Designing a minibinder against RRP40

The target was RRP40 from Bilateria, a subunit of the RNA-processing exosome complex. The site lay mainly on its C-terminal helices, along with a neighboring strand.

Target sequence: VSPRVARAPLTLCPPLPLQYVPVKGDHVIGIVTAKAGDVFRLDVGGSEPASLSYLAFEGATKRNRPNVQVGDLIYGQFVVANKDMEPEMVCIDSSGKSSGMGIIGQDGFLFKVSLGLIRKLLAPKCEIIQELSQLYPFELVLGMNGRIWVKAKTVQQTLIIVNILEACEYMTAEQRKQALAKLSGN

The starting design was a 63-residue helical minibinder: QSEEERNELKVQILFMLLELAMRFPGEEDLRFIIRMYRRARGANVEELREILEELREYEEEKQ

A model of the two together, with the target as the first chain:
């Protein structure tokens, strides 16, 4: 039920869960759903799949194609994102370098959180990231489509990080610090 | 009200999963934890109560 919208006499359906709407320049985590010739189709959590050319990878040529399979996770950015055109992604920056984009491993844990949390985690010197880094080294990929990919040295460590990040949706900063202090005291 | 209760249950479940992950690092334990984590993500209040009870039982059995 929408708490701030005046309820018109008409019965309104609850809004569908928010789908991601591609925005040019957004970095997202996509899942490859199809290969069609020179183009990959990616599920990015939006209303339609995004396209990604095999040439949109660092060093790619017709003779040196990226090894992309259905089910792979891709970190990339949108270069076309509007209502009139199919969304288009690349895994290279304007100078042709990957800059951390591309195929990401299958050995991490993928999950989804609110965009608010993503923006908080992306902030410079994010306190949550600094606190977690004191526990374990880990790899982190943050997508503007709400997807997070995490990999620490072990599954145990990965799950600890995942649980803390997920709990940040519901905890105050004080509650988070108390939880982290308890973990460190072991 | 119902959303507030759901969030409280989610916090309890996530803290229990965190504690179980710390205490019981076996492969079977971690698979159980992953399964329960995934179950909780889409769960309503009644399902969350069931999950919480299952976690309590699991913890008791592990002693």
């Amino acid at each position: 039920v929408s708490p701030r919208v005046a309820r018109a006499p008409l019965t309104l359906c609850p809004p569908l869960p928010l789908q991601y709407v591609p925005v040019k320049g957004d970095h997202v985590i996509g899942i490859v759903t199809a290969k069609a010739g020179d183009v990959f189709r990616l599920d990015v959590g939006g209303s339609e799949p995004a396209s990604l050319s095999y040439l949109a990878f660092e060093g790619a040529t017709k003779r040196n194609r990226p090894n992309v399979q259905v089910g792979d996770l891709i970190y990339g950015q949108f270069v076309v994102a509007n209502k009139d055109m199919e969304p288009e992604m690349v895994c290279i920056d304007s100078s042709g370098k990957s800059s951390g984009m591309g195929i990401i491993g299958q050995d991490g844990f993928l999950f989804k959180v609110s965009l608010g949390l993503i923006r908080k985690l992306l902030a410079p010197k994010c306190e949550i990231i600094q606190e977690l880094s004191q526990l374990y080294p880990f790899e982190l990929v943050l997508g503007m489509n709400g997807r997070i990919w995490v990999k620490a040295k072990t599954v145990q460590q990965t799950l600890i990080i995942v649980n803390i990040l997920e709990a940040c949706e519901y905890m105050t900063a004080e509650q988070r610090k108390q939880a982290l202090a308890k973990l460190s005291g072991n | 009200q119902s959303e507030e209760e759901r969030n409280e249950l989610k916090v309890q479940i996530l803290f229990m999963l965190l504690e179980l992950a710390m205490r019981f690092p076996g492969e079977e334990d971690l698979r159980f934890i992953i399964r329960m984590y995934r179950r909780a993500r889409g769960a309503n209040v009644e399902e969350l109560r069931e999950i919480l009870e299952e976690l309590r039982e699991y913890e008791e059995e592990k002693q």

Every structure and every statement about binding here came from computation, with no experimental measurement behind it. Each trial mutated the parent sequence, meaning the best design so far, and was compared with it. Residues numbered above 100 belong to the target, and the rest to the binder.

Trial 1 was Leu18Gln + Leu30Ser. Leu18, in the binder's first helix, lay against Ile160, Ile164 and Leu183, while Leu30, in the second, touched Val155, Gln156 and Leu159. The pair was predicted to impair binding severely. No reliable complex emerged, probably because two largely hydrophobic patches lost their nonpolar partners.

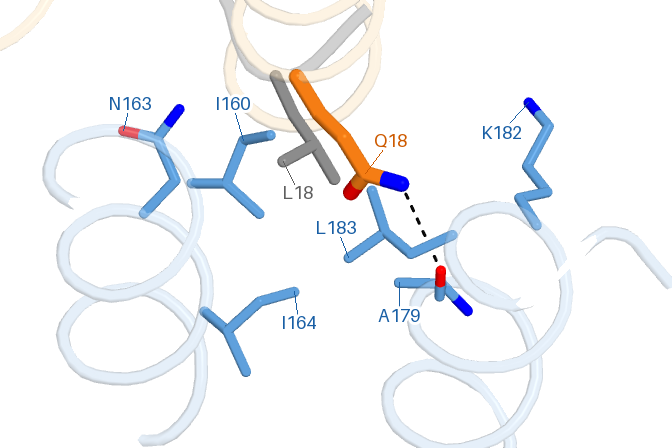
Leu18Gln near Ile160, Ile164 and Leu183, with the old side chain in gray, the new one in orange and target residues in blue. Throughout, dashed lines are the polar contacts of just the one model drawn; some don't hold up in repeat predictions, and the text doesn't count them.

Trial 2 was Leu14Glu + Arg38Gly. Leu14, in the first helix, rested on Glu166, Ala167 and Tyr170, and Arg38, in the second, only grazed Phe109. Binding was predicted to diminish sharply, and the binder's placement became uncertain. A carboxylate beside Glu166 may have been repelled, and glycine may have weakened the helix.

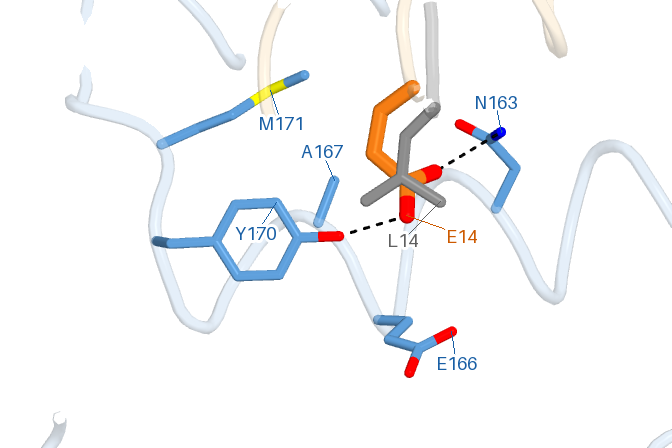
Leu14Glu near Glu166, Ala167 and Tyr170.

Trial 3 combined Leu17Asp + Leu30Arg + Arg38Leu. Leu17 brushed Asn163 and Arg38 brushed Phe109, whereas Leu30 sat firmly on the Val155 and Leu159 patch. This was predicted to impair binding greatly. With no dependable model to inspect, a charge on that nonpolar patch was one plausible cause.

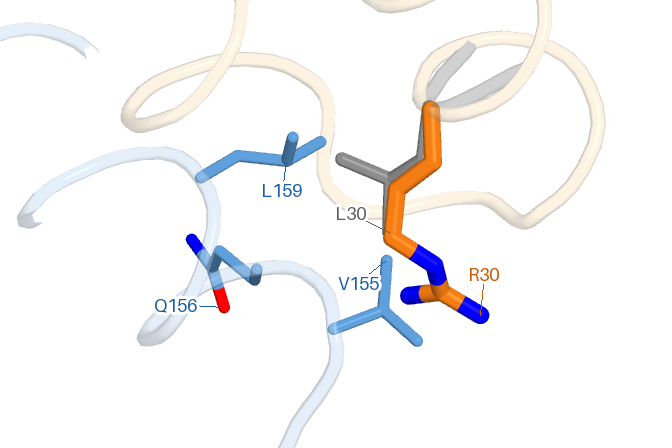
Leu30Arg laid onto the parent's pose, near Val155, Gln156 and Leu159.

Trial 4 was Lys10Leu + Met22Gln, both in the first helix. Lys10 lay against Tyr170 and hydrogen-bonded to it. Met22 touched Ile160, Leu183 and Asn186 and made a backbone hydrogen bond to Gln156. Binding was predicted to diminish steeply. No trustworthy arrangement was found, and the old contacts did not reveal why.

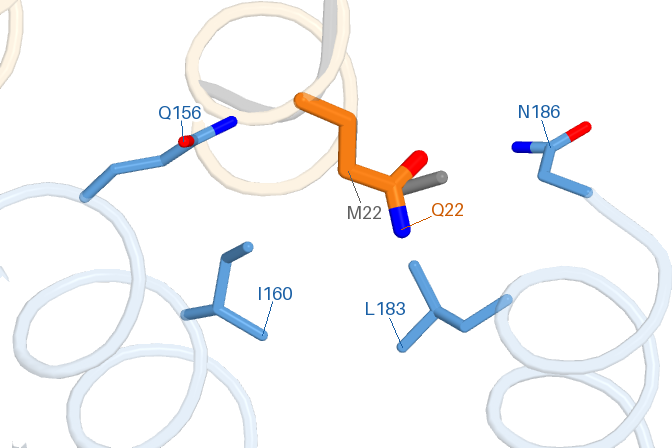
Met22Gln laid onto the parent's pose, near Gln156, Ile160 and Leu183.

Trial 5 tested Met22Gln + Ile34Glu, replacing the same methionine and a second-helix isoleucine that touched Phe109 and Leu159. Binding was predicted to stay about the same, so the parent sequence was kept. Gln22 held only Leu183, but Glu34 retained both neighbors, presumably through the nonpolar stem of its side chain.

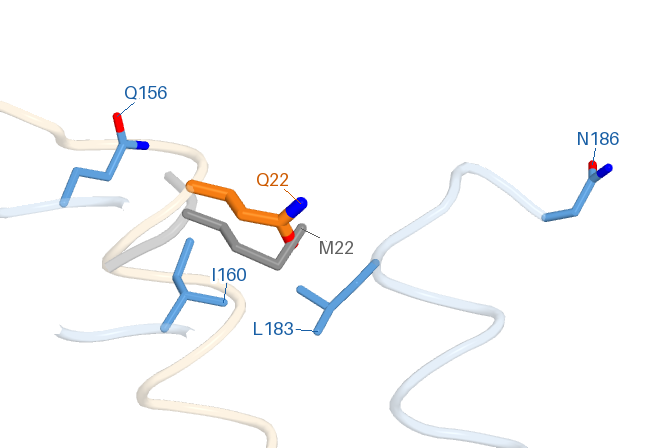
Met22Gln near Gln156, Ile160, Leu183 and Asn186.

Trial 6 was Asn7Trp + Met22Ala + Tyr37Ala. Asn7, early in the first helix, touched Tyr170, and Met22 lay on Ile160 and Leu183. Tyr37, in the second helix, covered Phe109 and Val162 and hydrogen-bonded to Glu166. The set was predicted to impair binding heavily. No credible complex formed, perhaps because the two alanines removed too much contact surface.

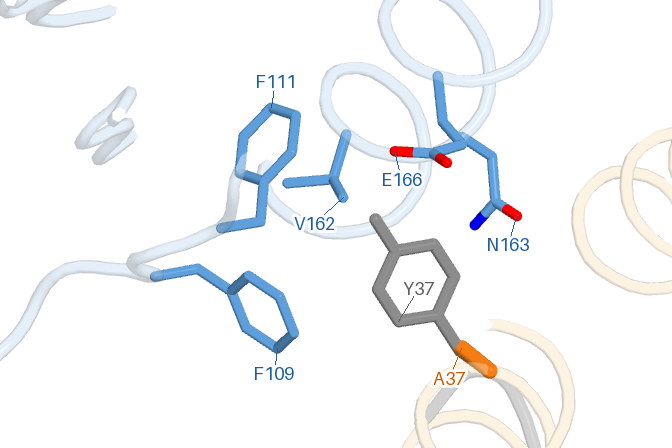
Tyr37Ala laid onto the parent's pose, near Phe109, Val162 and Glu166.

Trial 7 was Leu14Phe + Ile34Glu. Leu14 had rested on Glu166, Ala167 and Tyr170, and Ile34 on Phe109 and Leu159. The pair was predicted to improve binding and became the parent sequence. Phe14 reached Asn163, Ile164, Ala167, Met171 and Ala179, while Glu34 kept the isoleucine's contacts. The ring's broader coverage may have outweighed the loss of the hydrogen bonds from Lys10 and Tyr37.

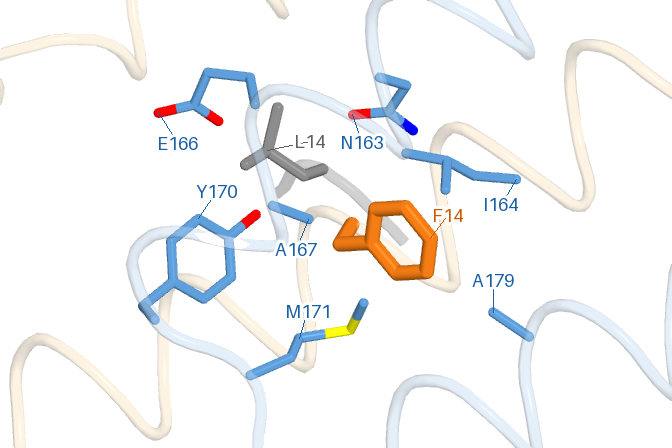
Leu14Phe among Asn163, Ile164, Ala167, Met171 and Ala179.

Trial 8 tried Leu18Tyr + Leu30Gln. Leu18 now touched Ile160, Ala179, Lys182 and Leu183, and Leu30 still met Val155, Gln156 and Leu159. Binding was predicted to diminish greatly, with no reliable placement. Either extra bulk at 18 or polarity at 30 could have been responsible.

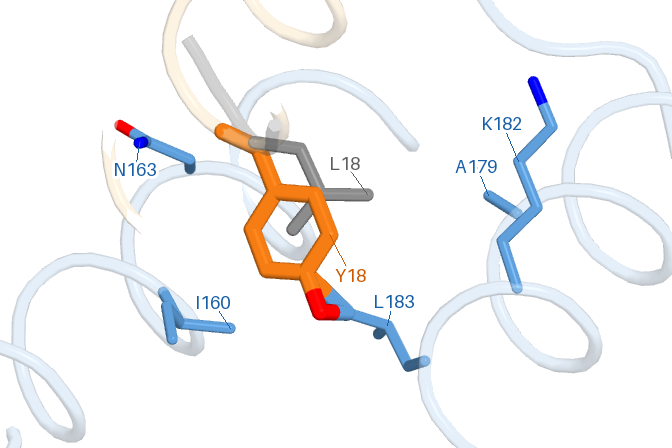
Leu18Tyr near Ile160, Ala179, Lys182 and Leu183.

Trial 9 was Phe14His + Leu30Gln, altering the ring that spanned Asn163 to Ala179 and the leucine on Val155 and Leu159. This was predicted to impair binding severely. His14 hydrogen-bonded to Asn163 but left Ile164, Met171 and Ala179, and Gln30 lost Leu159. The new polar bonds apparently did not repay the lost hydrophobic contact.

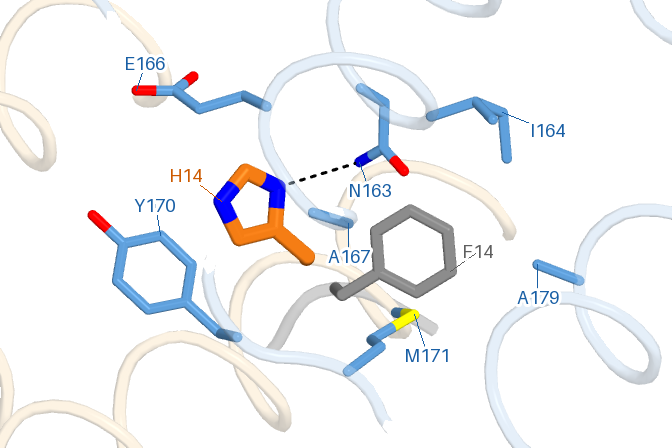
Phe14His near Asn163, Glu166, Ala167 and Tyr170.

Trial 10 paired Leu18Tyr + Arg41Asp. Leu18 lay by Ile160 and Leu183. Arg41, in a loop after the second helix, formed a salt bridge with Glu166 and a hydrogen bond to the Lys112 backbone. Binding was predicted to be essentially unchanged, and the parent sequence stayed. Tyr18 fitted against Ile160, Ile164 and Leu183, Asp41 made no lasting contact, and Lys10 regained its bond to Tyr170. That tolerance of tyrosine pointed toward Leu30Gln as the problem in trial 8.

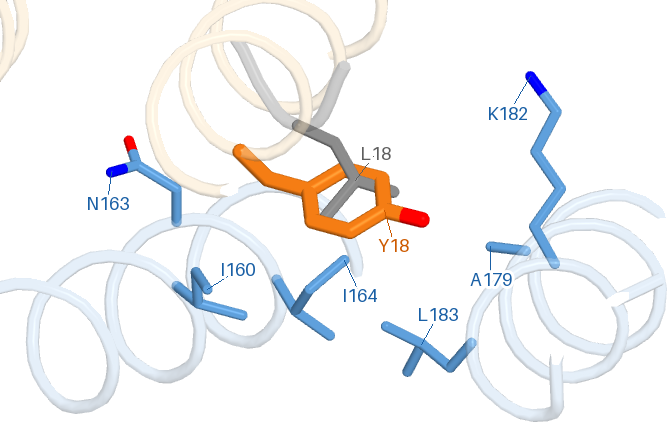
Leu18Tyr near Ile160, Ile164 and Leu183.

Trial 11 was Leu18Ala + Met22Gln. Both old residues touched Lys182 and Leu183, and Leu18 also met Ile160 and Ala179. The pair was predicted to boost binding strongly and was carried forward. Ala18 sat against Ile160, Ile164 and Leu183. Gln22 touched Ile160 and Leu183, with a backbone hydrogen bond to Gln156 and another bond to the Leu183 backbone. Since Gln22 had brought no gain in trials 4 and 5, the smaller neighbor may have let it settle into place.

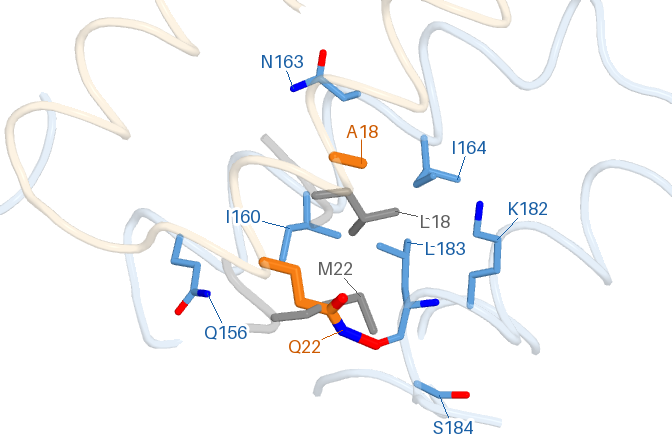
Leu18Ala + Met22Gln near Gln156, Ile160, Ile164 and Leu183.

Trial 12 was Phe14Gln + Phe15Met. Phe14 by then lay on Asn163, Glu166 and Ala167, and its neighbor Phe15 on Met171, Ala179 and Lys182. Binding was predicted to remain similar, and neither mutation was kept. Gln14 held the same partners and added hydrogen bonds to Glu166 and the Ala167 backbone, which perhaps made up for the ring. Met15 touched Ala167, Met171 and Ala179.

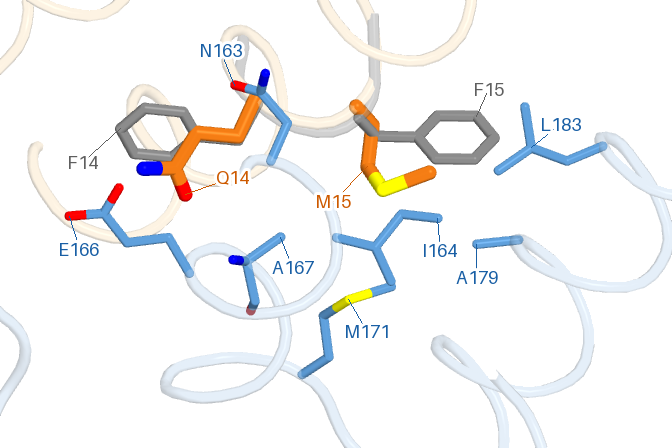
Phe14Gln + Phe15Met near Glu166, Ala167, Met171 and Ala179.

Trial 13 tested Phe14Leu + Leu30Phe, at the Ala167 contact and the Val155, Gln156 and Leu159 patch respectively. The swap was predicted to diminish binding greatly. Leu14 returned to its original partners, while Phe30 kept Val155 and Leu159. Gln156 lost its contact with residue 30, its contact with Pro25 and its bond to Gln22, suggesting that the larger ring pushed this end of the binder away.

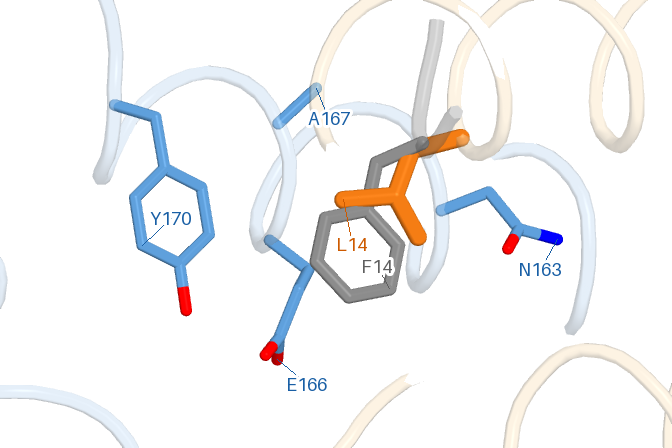
Phe14Leu near Asn163, Glu166, Ala167 and Tyr170.

Trial 14 was Phe14Tyr + Ala18Arg. Phe14 touched Asn163, Glu166 and Ala167, and Ala18 faced Ile160, Ile164 and Leu183. This was predicted to impair binding drastically. No convincing complex remained, possibly because arginine put a charge among three aliphatic side chains.

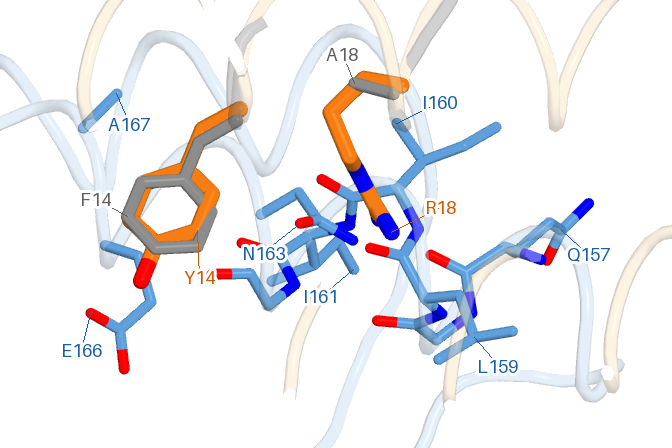
Phe14Tyr + Ala18Arg laid onto the parent's pose, near Ile160, Asn163, Glu166 and Ala167.

Trial 15 combined Phe14Gln + Glu34Ile + Arg38Val. Phe14 lay on Asn163, Glu166 and Ala167, Glu34 touched Phe109 and Leu159, and Arg38 skimmed Phe109. Binding was predicted to diminish. Gln14 kept its neighbors without the hydrogen bonds of trial 12, Ile34 held only Leu159, and Val38 had no stable partner. Reduced coverage of Phe109 may have contributed.

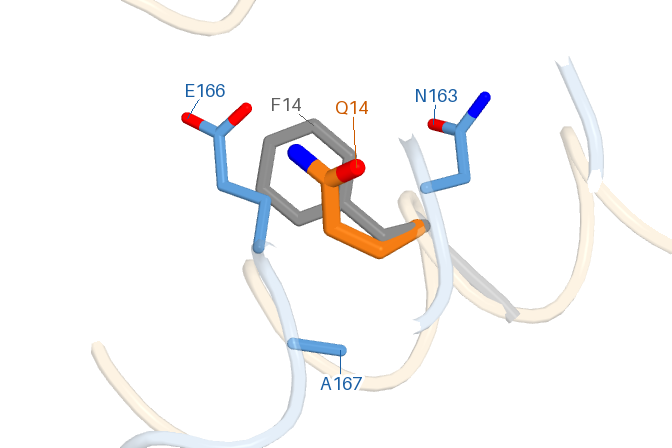
Phe14Gln near Asn163, Glu166 and Ala167.

Trial 16 was Tyr37Met + Arg38Asp. Tyr37 covered Phe109 and Val162 and bonded to Glu166, while Arg38 hardly reached Phe109. The pair was predicted to leave binding about level and was not adopted. Met37 lay on Phe109, Leu159, Val162 and Asn163, and Asp38 made no persistent contact. Nonpolar bulk at 37 seemed able to compensate for the lost hydrogen bond.

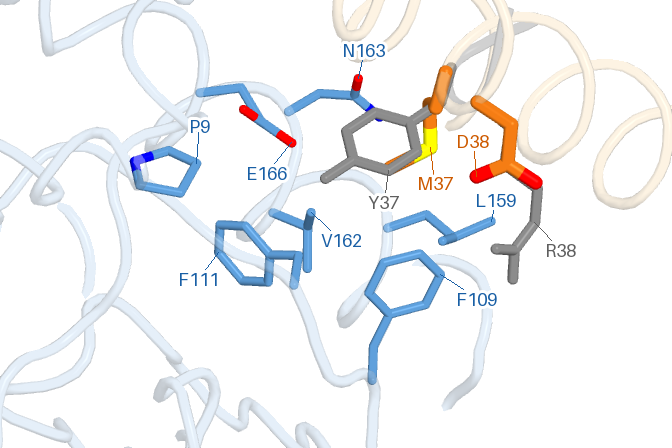
Tyr37Met + Arg38Asp near Phe109, Leu159, Val162 and Glu166.

Trial 17 was Lys10Val + Phe15Met + Arg41Lys. Lys10 bonded to Tyr170, Phe15 touched Met171, Ala179 and Lys182, and Arg41 engaged Glu166 and the Lys112 backbone. Together they were predicted to improve binding, giving a new parent sequence. Val10 still lay on Tyr170, Lys41 preserved the arginine's interactions, and Met15 reached Ile164, Ala167, Met171 and Ala179. Flexible methionine may have fitted this hydrophobic hollow better, though its effect was not isolated.

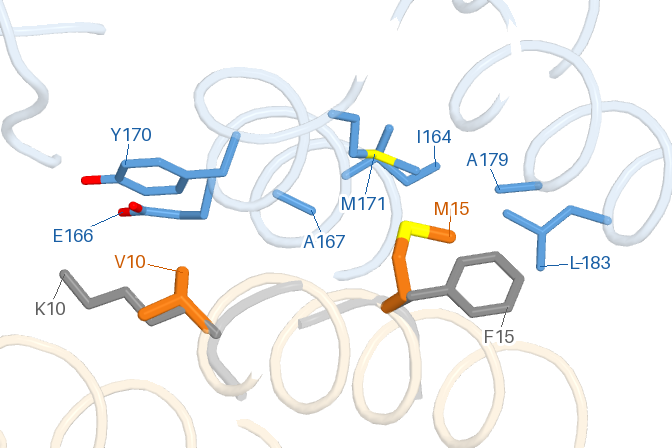
Lys10Val + Phe15Met near Ile164, Ala167, Tyr170, Met171 and Ala179.

Trial 18 was Gln22Thr + Pro25His. Gln22 bonded to Gln156 and the Leu183 backbone, and Pro25, in the loop between the helices, rested on Gln156. Binding was predicted to change little, so the parent sequence stood. Thr22 only grazed its neighbors, but His25 gained a hydrogen bond to Gln156, which may have offset the loss.

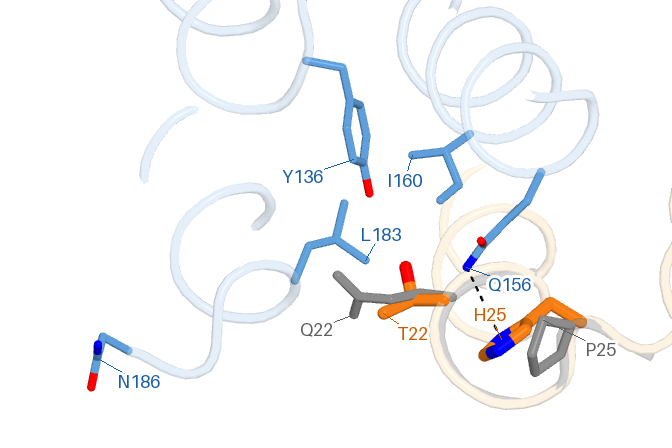
Gln22Thr + Pro25His near Gln156, Ile160 and Leu183.

The best design came from trial 17 and carried Lys10Val + Leu14Phe + Phe15Met + Leu18Ala + Met22Gln + Ile34Glu + Arg41Lys. These were predicted to improve binding greatly over the start, with a confidently modelled interface.

Final sequence: QSEEERNELVVQIFMMLAELAQRFPGEEDLRFIERMYRRAKGANVEELREILEELREYEEEKQ

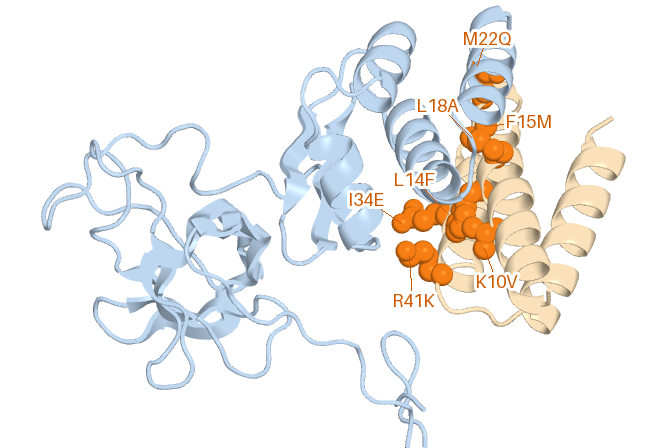
The final complex, with the target in pale blue, the binder in pale orange and side chains that differ from the start as orange spheres.

Overall, the predictions favored a mostly nonpolar first helix, with Val10 and Val11 on Tyr170, Phe14 over Asn163 to Ala167, and Met15 between Ile164, Met171 and Ala179. Near Ile160 and Leu183 they favored a small Ala18 paired with a hydrogen-bonding Gln22. On the second helix they favored leucine at 30, against Val155 and Leu159, and a large side chain at 37, over Phe109 and Val162. Glutamate suited 34, and a positive residue at 41 paired with Glu166 but appeared dispensable.

The predictions argued most consistently against replacing Leu30, since polar, charged and aromatic substitutes all accompanied large losses, though always alongside other mutations. With the same caveat, they disfavored glutamate at 14, arginine at 18 and alanine at 37.